The starting design is an 80-residue minibinder that lays two helices against LptE, an outer-membrane translocon component of the lipooligosaccharide transport system from Arcobacteraceae.

Target: MFKKTTLFLLLAIFFSSCGYKPSAYYAKEQLDKNVYVRVEIRANDPRNSILVKDAVTKILIQKIDSKLVDNEFEADVIMDLSIKSVSFNVLQYDKDGYNKLYKANVNLGVKYFTKGTGKTIRFDISGEYDFAIGQGVTLNDTHRFEAVSKASDMAVSELLSRVAVASFE

Starting design: DDLRKRIRMLKLVIINLKQQLQEMQKEIKKAKKKLKNTNNKIERELIKHQMKRIKKRKKKLQKILKEAQRKLPPMIKQLD

In silico complex, binder last:
Amino acid sequence: MFKKTTLFLLLAIFFSSCGYKPSAYYAKEQLDKNVYVRVEIRANDPRNSILVKDAVTKILIQKIDSKLVDNEFEADVIMDLSIKSVSFNVLQYDKDGYNKLYKANVNLGVKYFTKGTGKTIRFDISGEYDFAIGQGVTLNDTHRFEAVSKASDMAVSELLSRVAVASFE
Amino acid sequence: DDLRKRIRMLKLVIINLKQQLQEMQKEIKKAKKKLKNTNNKIERELIKHQMKRIKKRKKKLQKILKEAQRKLPPMIKQLD
Repeated sequence: MFKKTTLFLLLAIFFSSCGYKPSAYYAKEQLDKNVYVRVEIRANDPRNSILVKDAVTKILIQKIDSKLVDNEFEADVIMDLSIKSVSFNVLQYDKDGYNKLYKANVNLGVKYFTKGTGKTIRFDISGEYDFAIGQGVTLNDTHRFEAVSKASDMAVSELLSRVAVASFE
Repeated sequence: DDLRKRIRMLKLVIINLKQQLQEMQKEIKKAKKKLKNTNNKIERELIKHQMKRIKKRKKKLQKILKEAQRKLPPMIKQLD
């Protein structure tokens, strides 16, 4: 009797730990289709744009890998991502005039084409990341990569939320 | 039966969006509390910018939620 009650309590604890699921889960379920992704750089900053492309590609593989295909012909959905801008803006200067607070911005254009319906959905997504650097420290490639990665993760999360909802038409 | 699956999935998407909005509101409240207890000028400005970013994200997510909620009633009516 005690073992049955203990097992039931353990199952109850397990079920009570279920919260919400990330938007990637719902995007994968709603896609129910093979997706071919193309990433184009249209920004005038090729170095930082390559960092965004790498981050977005990595995040997409991590989140929807089972739906990605290597061949446009095999895909049911063509998703074109255009890197429109990547920027690092100074938000605040320190007392010595060196930059101290930064904002990274990533803007992507999205074109989502469904072959079965012939419908195209277009929208823009963006990601931001605010960070501080140490006094006397100059913004370097490590700071840029980390900020771009976090801003890109935010943009992809918006993408997946939009896709999860847009597919109900 | 496929329509019932799609309705159930849309309801779950709506619940998930609402939970994300609740978490963003909690983060805003936590940031306000931290800002009240922070005297360093740079740290205060960072917190203010982080709050502004979260509020901007919250507005975008609210629009996505509205779109999802608008799609649900017509789908339920199709069950008739």

The binder's first helix rests on target Tyr20, Tyr26 and Phe168. Its second runs from the target strands carrying Leu101, Glu128 and Asp130, along the helix bearing Met154 and Val165, to Phe168 and Glu169. Nothing here is measured: all structures and effects on binding are a model's predictions. Mutated residues always belong to the binder, and their contact partners to the target.

## Mutant 1

Arg6 to Gln with Lys71 to Glu is predicted to destabilize the complex greatly. Both original side chains hydrogen-bond to the target backbone, Arg6 at Ser167 and Lys71 at Val165, and both bonds disappear. Glu71 also replaces a salt bridge to target Glu169 with a like-charge pairing, a plausible source of repulsion.

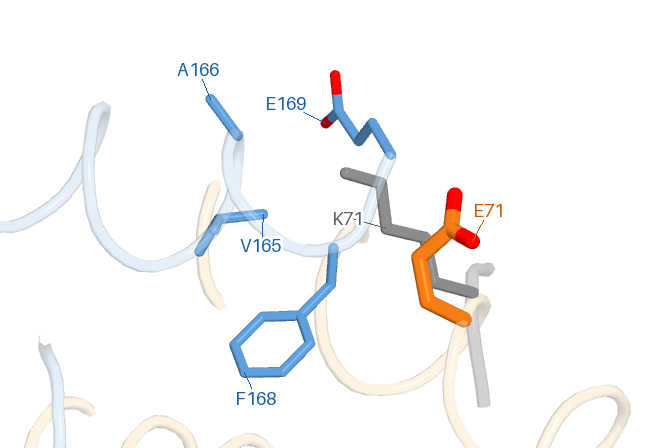
Lys71 to Glu beside target Val165, Phe168 and Glu169, with the old side chain gray, the new one orange and target residues blue. The close-ups each come from a single predicted structure, whose polar contacts are dashed; only those that persist from model to model count as bonds in the text.

## Mutant 2

With Asn16 to Trp, Lys60 to Thr, Glu67 to Leu and Lys71 to Trp, predicted binding is much weaker. Thr60 loses the hydrogen bond to target Ser126 and the salt bridge to Glu158. Trp71 packs against Val165, Phe168 and Glu169 but lacks lysine's polar bonds, while Trp16 and Leu67 only graze the target. Added hydrophobic surface seems a poor substitute for these pairings.

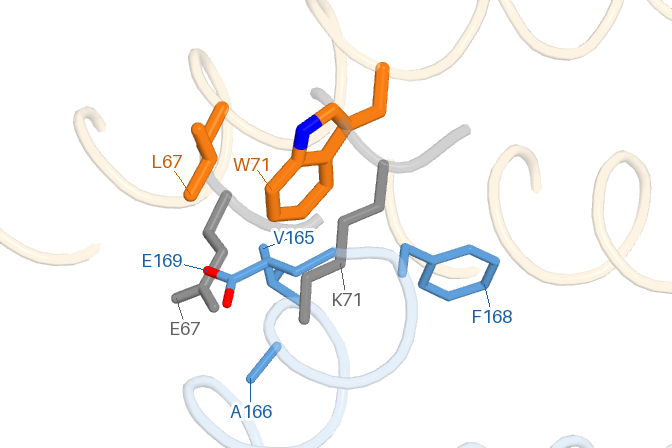
Lys71 to Trp and Glu67 to Leu near target Val165, Phe168 and Glu169.

## Mutant 3

Glu45 to Phe, Leu46 to Phe, Arg57 to Lys and Leu61 to His leave predicted binding sharply reduced. Phe45 gives up target Gln92, and Phe46 keeps Leu101 and Asp130 but loses Phe131, so the larger rings apparently fit the strands less well. Lys57 still meets Met154, and His61 makes only glancing contact.

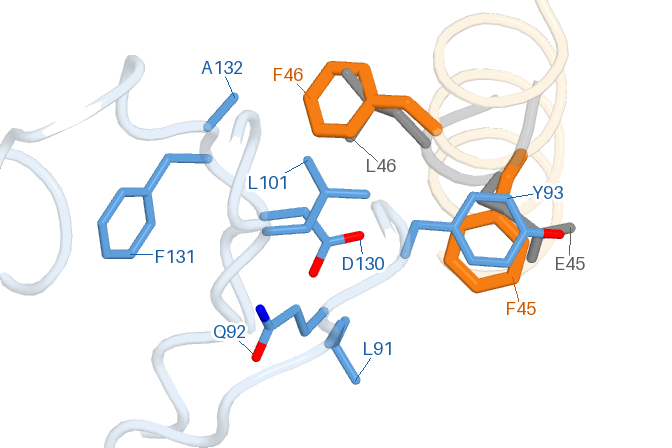
Leu46 to Phe and Glu45 to Phe near target Gln92, Leu101, Asp130 and Phe131.

## Mutant 4

Combining Met9 to Ser, Gln20 to Asn, Leu46 to Asn and Ile64 to Val makes predicted binding far weaker. Ser9 loses target Tyr26 and Glu29, Asn20 loses Tyr20 and Ser23, and Asn46 has no lasting partner. Val64 stays against the target helix, but the binder shifts, perhaps because several supports shrink at once.

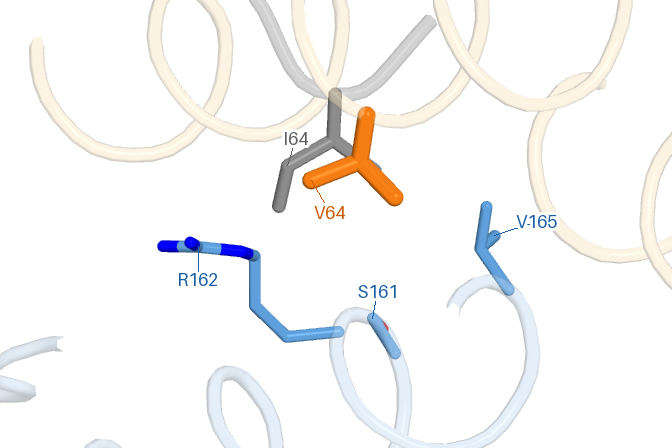
Ile64 to Val beside target Ser161, Arg162 and Val165.

## Mutant 5

Lys56 to Arg with Leu61 to Phe is predicted to stabilize the complex, and this becomes the best design so far. Leu61 hardly reaches target Ser161, whereas Phe61 packs against it and Glu158, suggesting that the ring fills spare room. Arg56 keeps the salt bridge to Glu128, though it lies near the like-charged Lys103. Binder Met9 and Val13 also trade target Tyr26 for Asp32, Gln30 and Ala164. Neither mutation is tested alone.

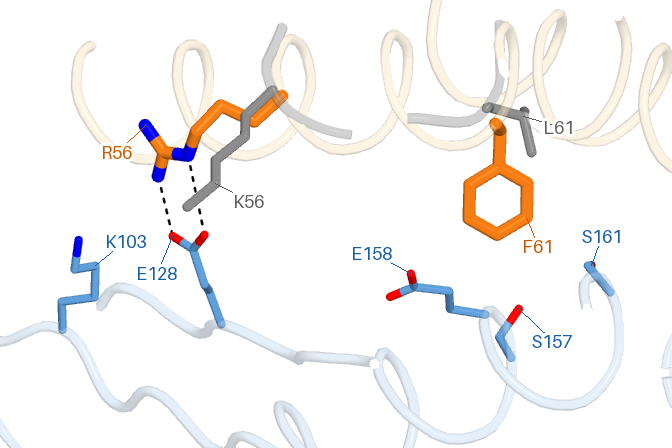
Leu61 to Phe and Lys56 to Arg with target Lys103, Glu128, Glu158 and Ser161.

## Mutant 6

Asn16 to Arg, Ile42 to Leu, Gln50 to Asn and Phe61 to His give weaker predicted binding than mutant 5. The first three largely keep their partners. His61 exchanges packing on the target helix for a hydrogen bond to Ser161, and binder Arg53 loses its salt bridge to target Asp130. Either change could contribute.

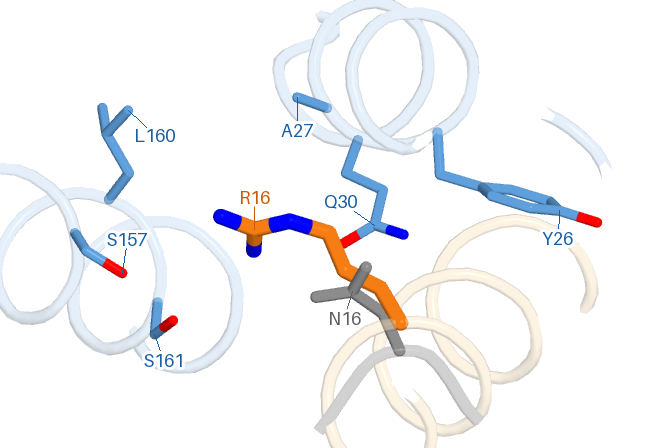
Asn16 to Arg near target Tyr26 and Gln30.

## Mutant 7

After Leu10 to Met and Phe61 to Gln, predicted binding is greatly reduced. Met10 still rests on target Phe168, while Gln61 hydrogen-bonds to Ser161 and gives up the ring's packing. As with histidine, a polar bond seems not to replace a broad nonpolar face, although Met10 may share the cost.

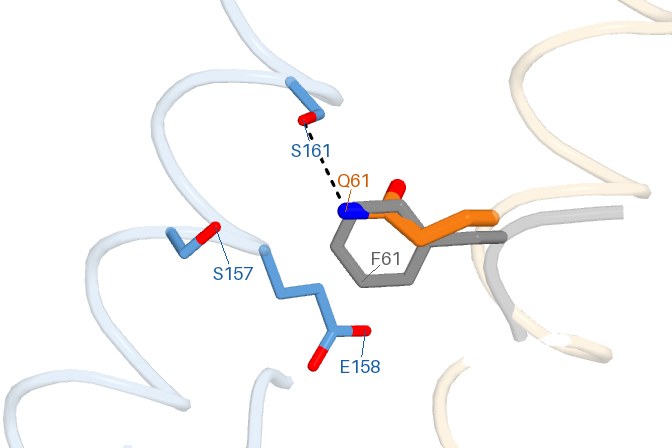
Phe61 to Gln beside target Ser157, Glu158 and Ser161.

## Mutant 8

Met9 to Gln, Gln19 to Met, His49 to Lys and Arg53 to Thr leave predicted binding essentially unchanged, so mutant 5 remains the best design so far. Thr53 replaces the salt bridge to target Asp130 with hydrogen bonds to Glu128 and Asp130. Lys49 trades Asp130 for Leu101, Gln9 loses Asp32, and Met19 settles on Tyr26. Gains and losses may cancel.

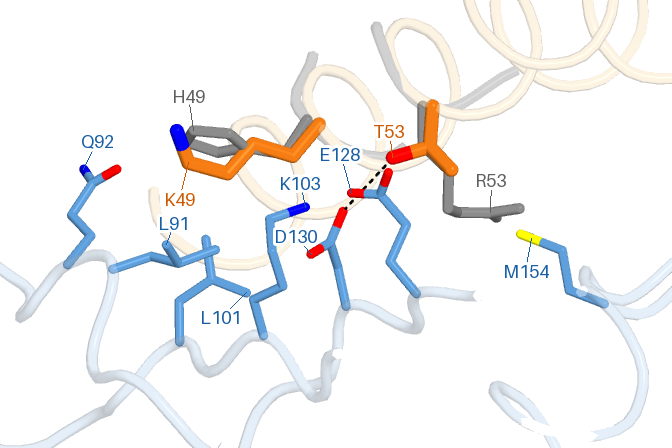
Arg53 to Thr and His49 to Lys among target Leu91, Leu101, Glu128 and Asp130.

## Mutant 9

Together, Arg6 to Val, Leu12 to Val, Lys60 to Met and Ile64 to Phe are predicted to destabilize the complex. Met60 still lies against target Glu158 but, without an amine, loses the salt bridge and the hydrogen bond to Ser126, the clearest apparent cost. Val6 and Phe64 keep their predecessors' partners, and Val12 meets Tyr26.

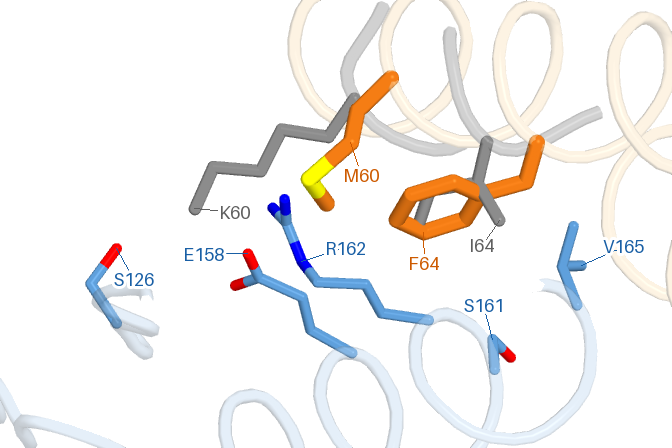
Ile64 to Phe and Lys60 to Met near target Ser126, Glu158, Ser161 and Arg162.

## Mutant 10

Predicted binding with Met9 to Tyr and Glu45 to Phe is weaker. Tyr9 keeps target Phe168 but loses Asp32. Phe45 adds Leu91 to its Gln92 contact, yet neighboring binder Leu46 loses target Phe131. The contacts do not clearly single out a cause.

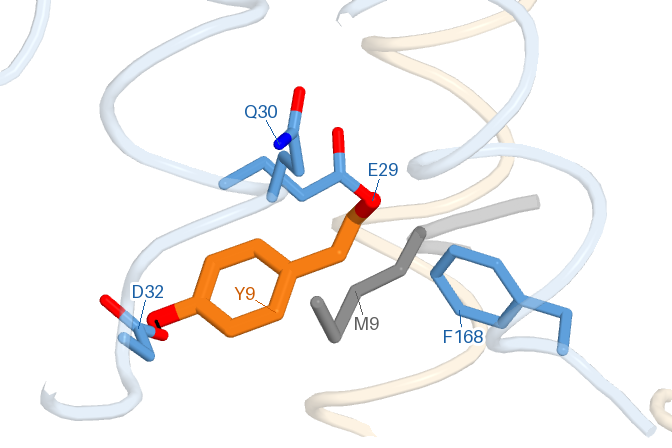
Met9 to Tyr near target Asp32 and Phe168.

## Mutant 11

For Leu10 to Phe, Leu12 to Ala, Leu46 to Lys and Glu67 to Asp, predicted binding is reduced. Phe10 gains target Val165, and Ala12 makes a backbone hydrogen bond to Gln30. However, Lys46 retains only Leu101, the shorter Asp67 scarcely reaches Val165, and binder His49 and Arg53 lose contacts with target Asp130. A looser hold on the strands may outweigh the gains.

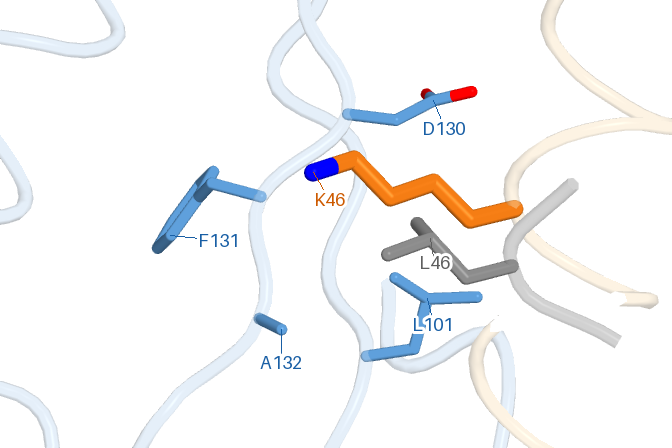
Leu46 to Lys beside target Leu101, Asp130 and Phe131.

## Mutant 12

With Leu12 to Ala, Arg53 to Thr, Arg57 to Gln and Ala68 to Gly, predicted binding is improved over mutant 5, making this the best design so far. Thr53 gives up a salt bridge but hydrogen-bonds to target Lys103, Glu128 and Asp130; a hydroxyl, being both donor and acceptor, suits such mixed charges. Gln57 loses Ser157, keeps its bond to the Met154 backbone and adds Tyr20.

Ala12 again bonds to Gln30 through its backbone, while Gly68 only brushes Val165. Binder Gln50 and Lys60 gain bonds to the target backbone, so smaller side chains may let the helix sit closer. Ala12 and Thr53 have each appeared without an overall gain, so the credit stays with the combination.

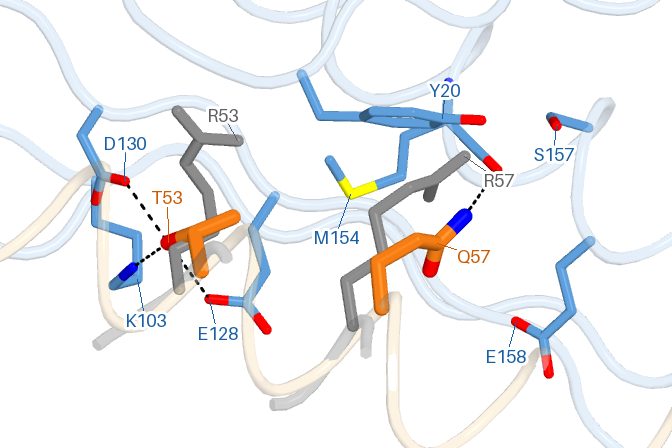
Arg53 to Thr and Arg57 to Gln with target Tyr20, Lys103, Glu128, Asp130 and Met154.

## Mutant 13

Lys34 to Tyr with Gly68 to Ile is predicted to destabilize the complex severely relative to mutant 12. Position 34 switches from target Phe14 and Cys18 to Leu7 and Leu11. Ile68 packs on Val165, but binder Phe61 loses target Ser161 and binder Arg6 its salt bridge to Asp32. The added bulk may unseat neighboring contacts.

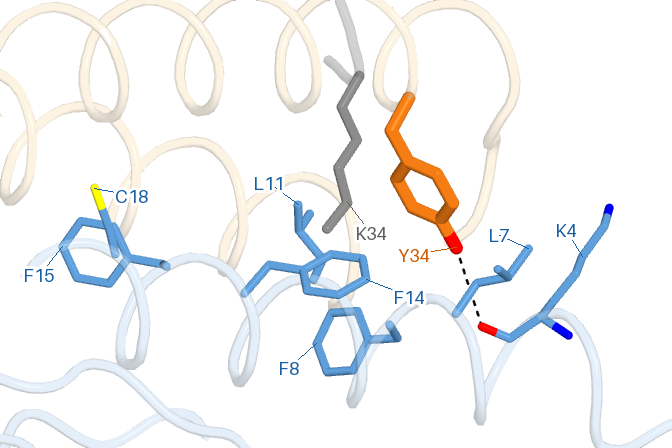
Lys34 to Tyr near target Leu7, Leu11, Phe14 and Cys18.

## Mutant 14

Leu46 to Arg, Gln50 to Tyr, Gln57 to Thr and Glu67 to Asn weaken predicted binding. Arg46 loses target Phe131, Tyr50 and Thr57 lose their bonds to the backbones of Asp130 and Met154, and Asn67 slips from Val165. Binder Thr53 also loses two partners, suggesting that its polar network depends on its neighbors.

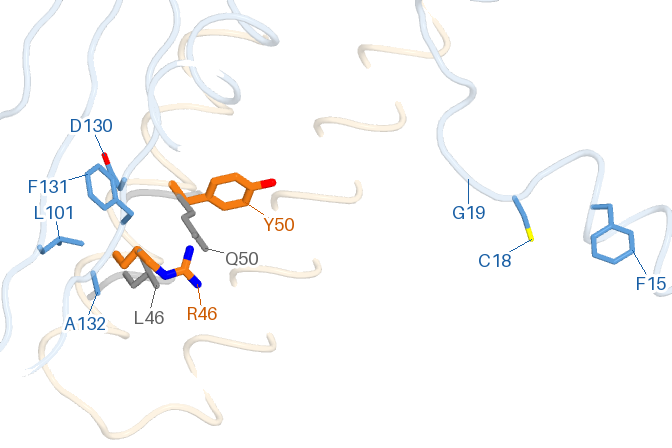
Leu46 to Arg and Gln50 to Tyr near target Cys18, Leu101, Asp130 and Phe131.

## Mutant 15

The combination of Leu10 to Ile, Glu43 to Asp, Leu46 to Arg and Ile64 to Leu is predicted to destabilize the complex. Ile10 and Arg46 keep the earlier partners, but the shorter Asp43 no longer reaches target Phe15, and Leu64 loses Val165. Binder Arg6 and Gln50 also lose bonds to the target backbone. Even conservative changes in length or branching seem to disturb the fit.

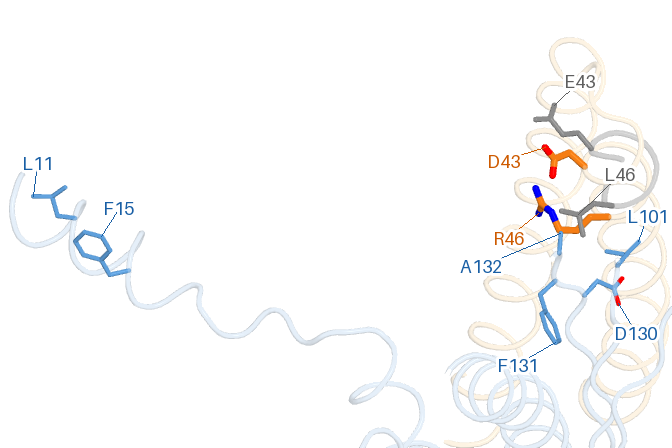
Leu46 to Arg and Glu43 to Asp near target Phe15, Leu101, Asp130 and Phe131.

## Mutant 16

With Asn16 to Asp, Gln19 to Glu, Leu46 to Ile and Gln50 to Glu, predicted binding is weaker. Ile46 trades target Asp130 and Phe131 for Ala132. Glu50 lacks the amide that can donate a hydrogen bond to the Asp130 backbone, and brings negative charge near that acidic residue, both plausible costs. Asp16 and Glu19 merely skim the target.

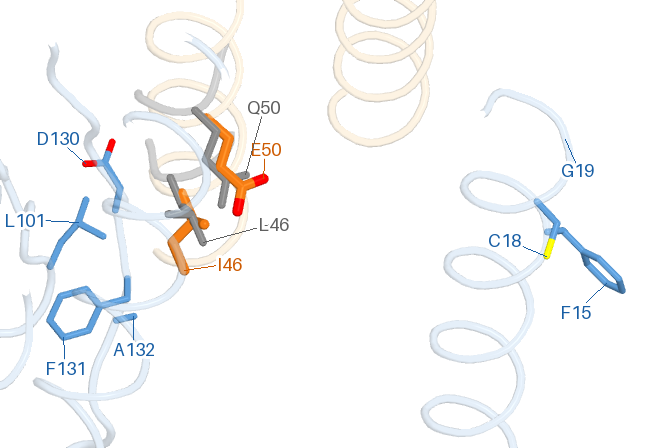
Leu46 to Ile and Gln50 to Glu near target Leu101, Asp130, Phe131 and Ala132.

## What the predictions favor

Mutant 12 is the best design overall, with a confidently modelled interface and stronger predicted binding than the start. It carries Leu12 to Ala, Arg53 to Thr, Lys56 to Arg, Arg57 to Gln, Leu61 to Phe and Ala68 to Gly.

Final design: DDLRKRIRMLKAVIINLKQQLQEMQKEIKKAKKKLKNTNNKIERELIKHQMKTIKRQKKKFQKILKEGQRKLPPMIKQLD

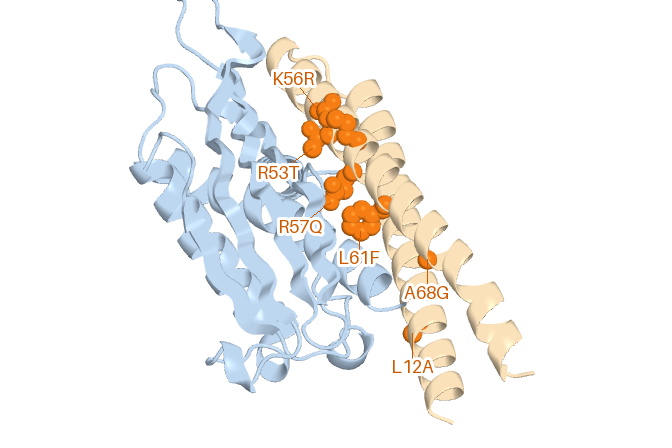
The whole final complex, with the target pale blue, the binder pale orange and side chains that differ from the start as orange spheres.

Every mutant combines several mutations, so individual preferences are inferences. The predictions favor closely fitted nonpolar side chains: binder Leu46 on target Leu101 and Phe131, and binder Phe61 and Ile64 along the target helix from Ser157 to Val165. Binder Met9, Leu10 and Met75 gather around target Phe168.

Between these patches, the predictions favor uncharged hydrogen-bonding side chains. Binder Thr53 sits among target Lys103, Glu128 and Asp130, while binder Gln50 and Gln57 reach the target backbone. Long basic side chains suit other sites: binder Arg56 pairs with target Glu128, Lys60 with Glu158, and Arg6 with Asp32, while Lys71 bonds to the backbone around target Phe168. Small residues at binder positions 12 and 68 go well with this arrangement.

The changes to avoid, on these predictions, are replacing binder Leu46, putting polar side chains at 61, removing the amine at 60 or 71, and placing acids next to target Asp130 or Glu169.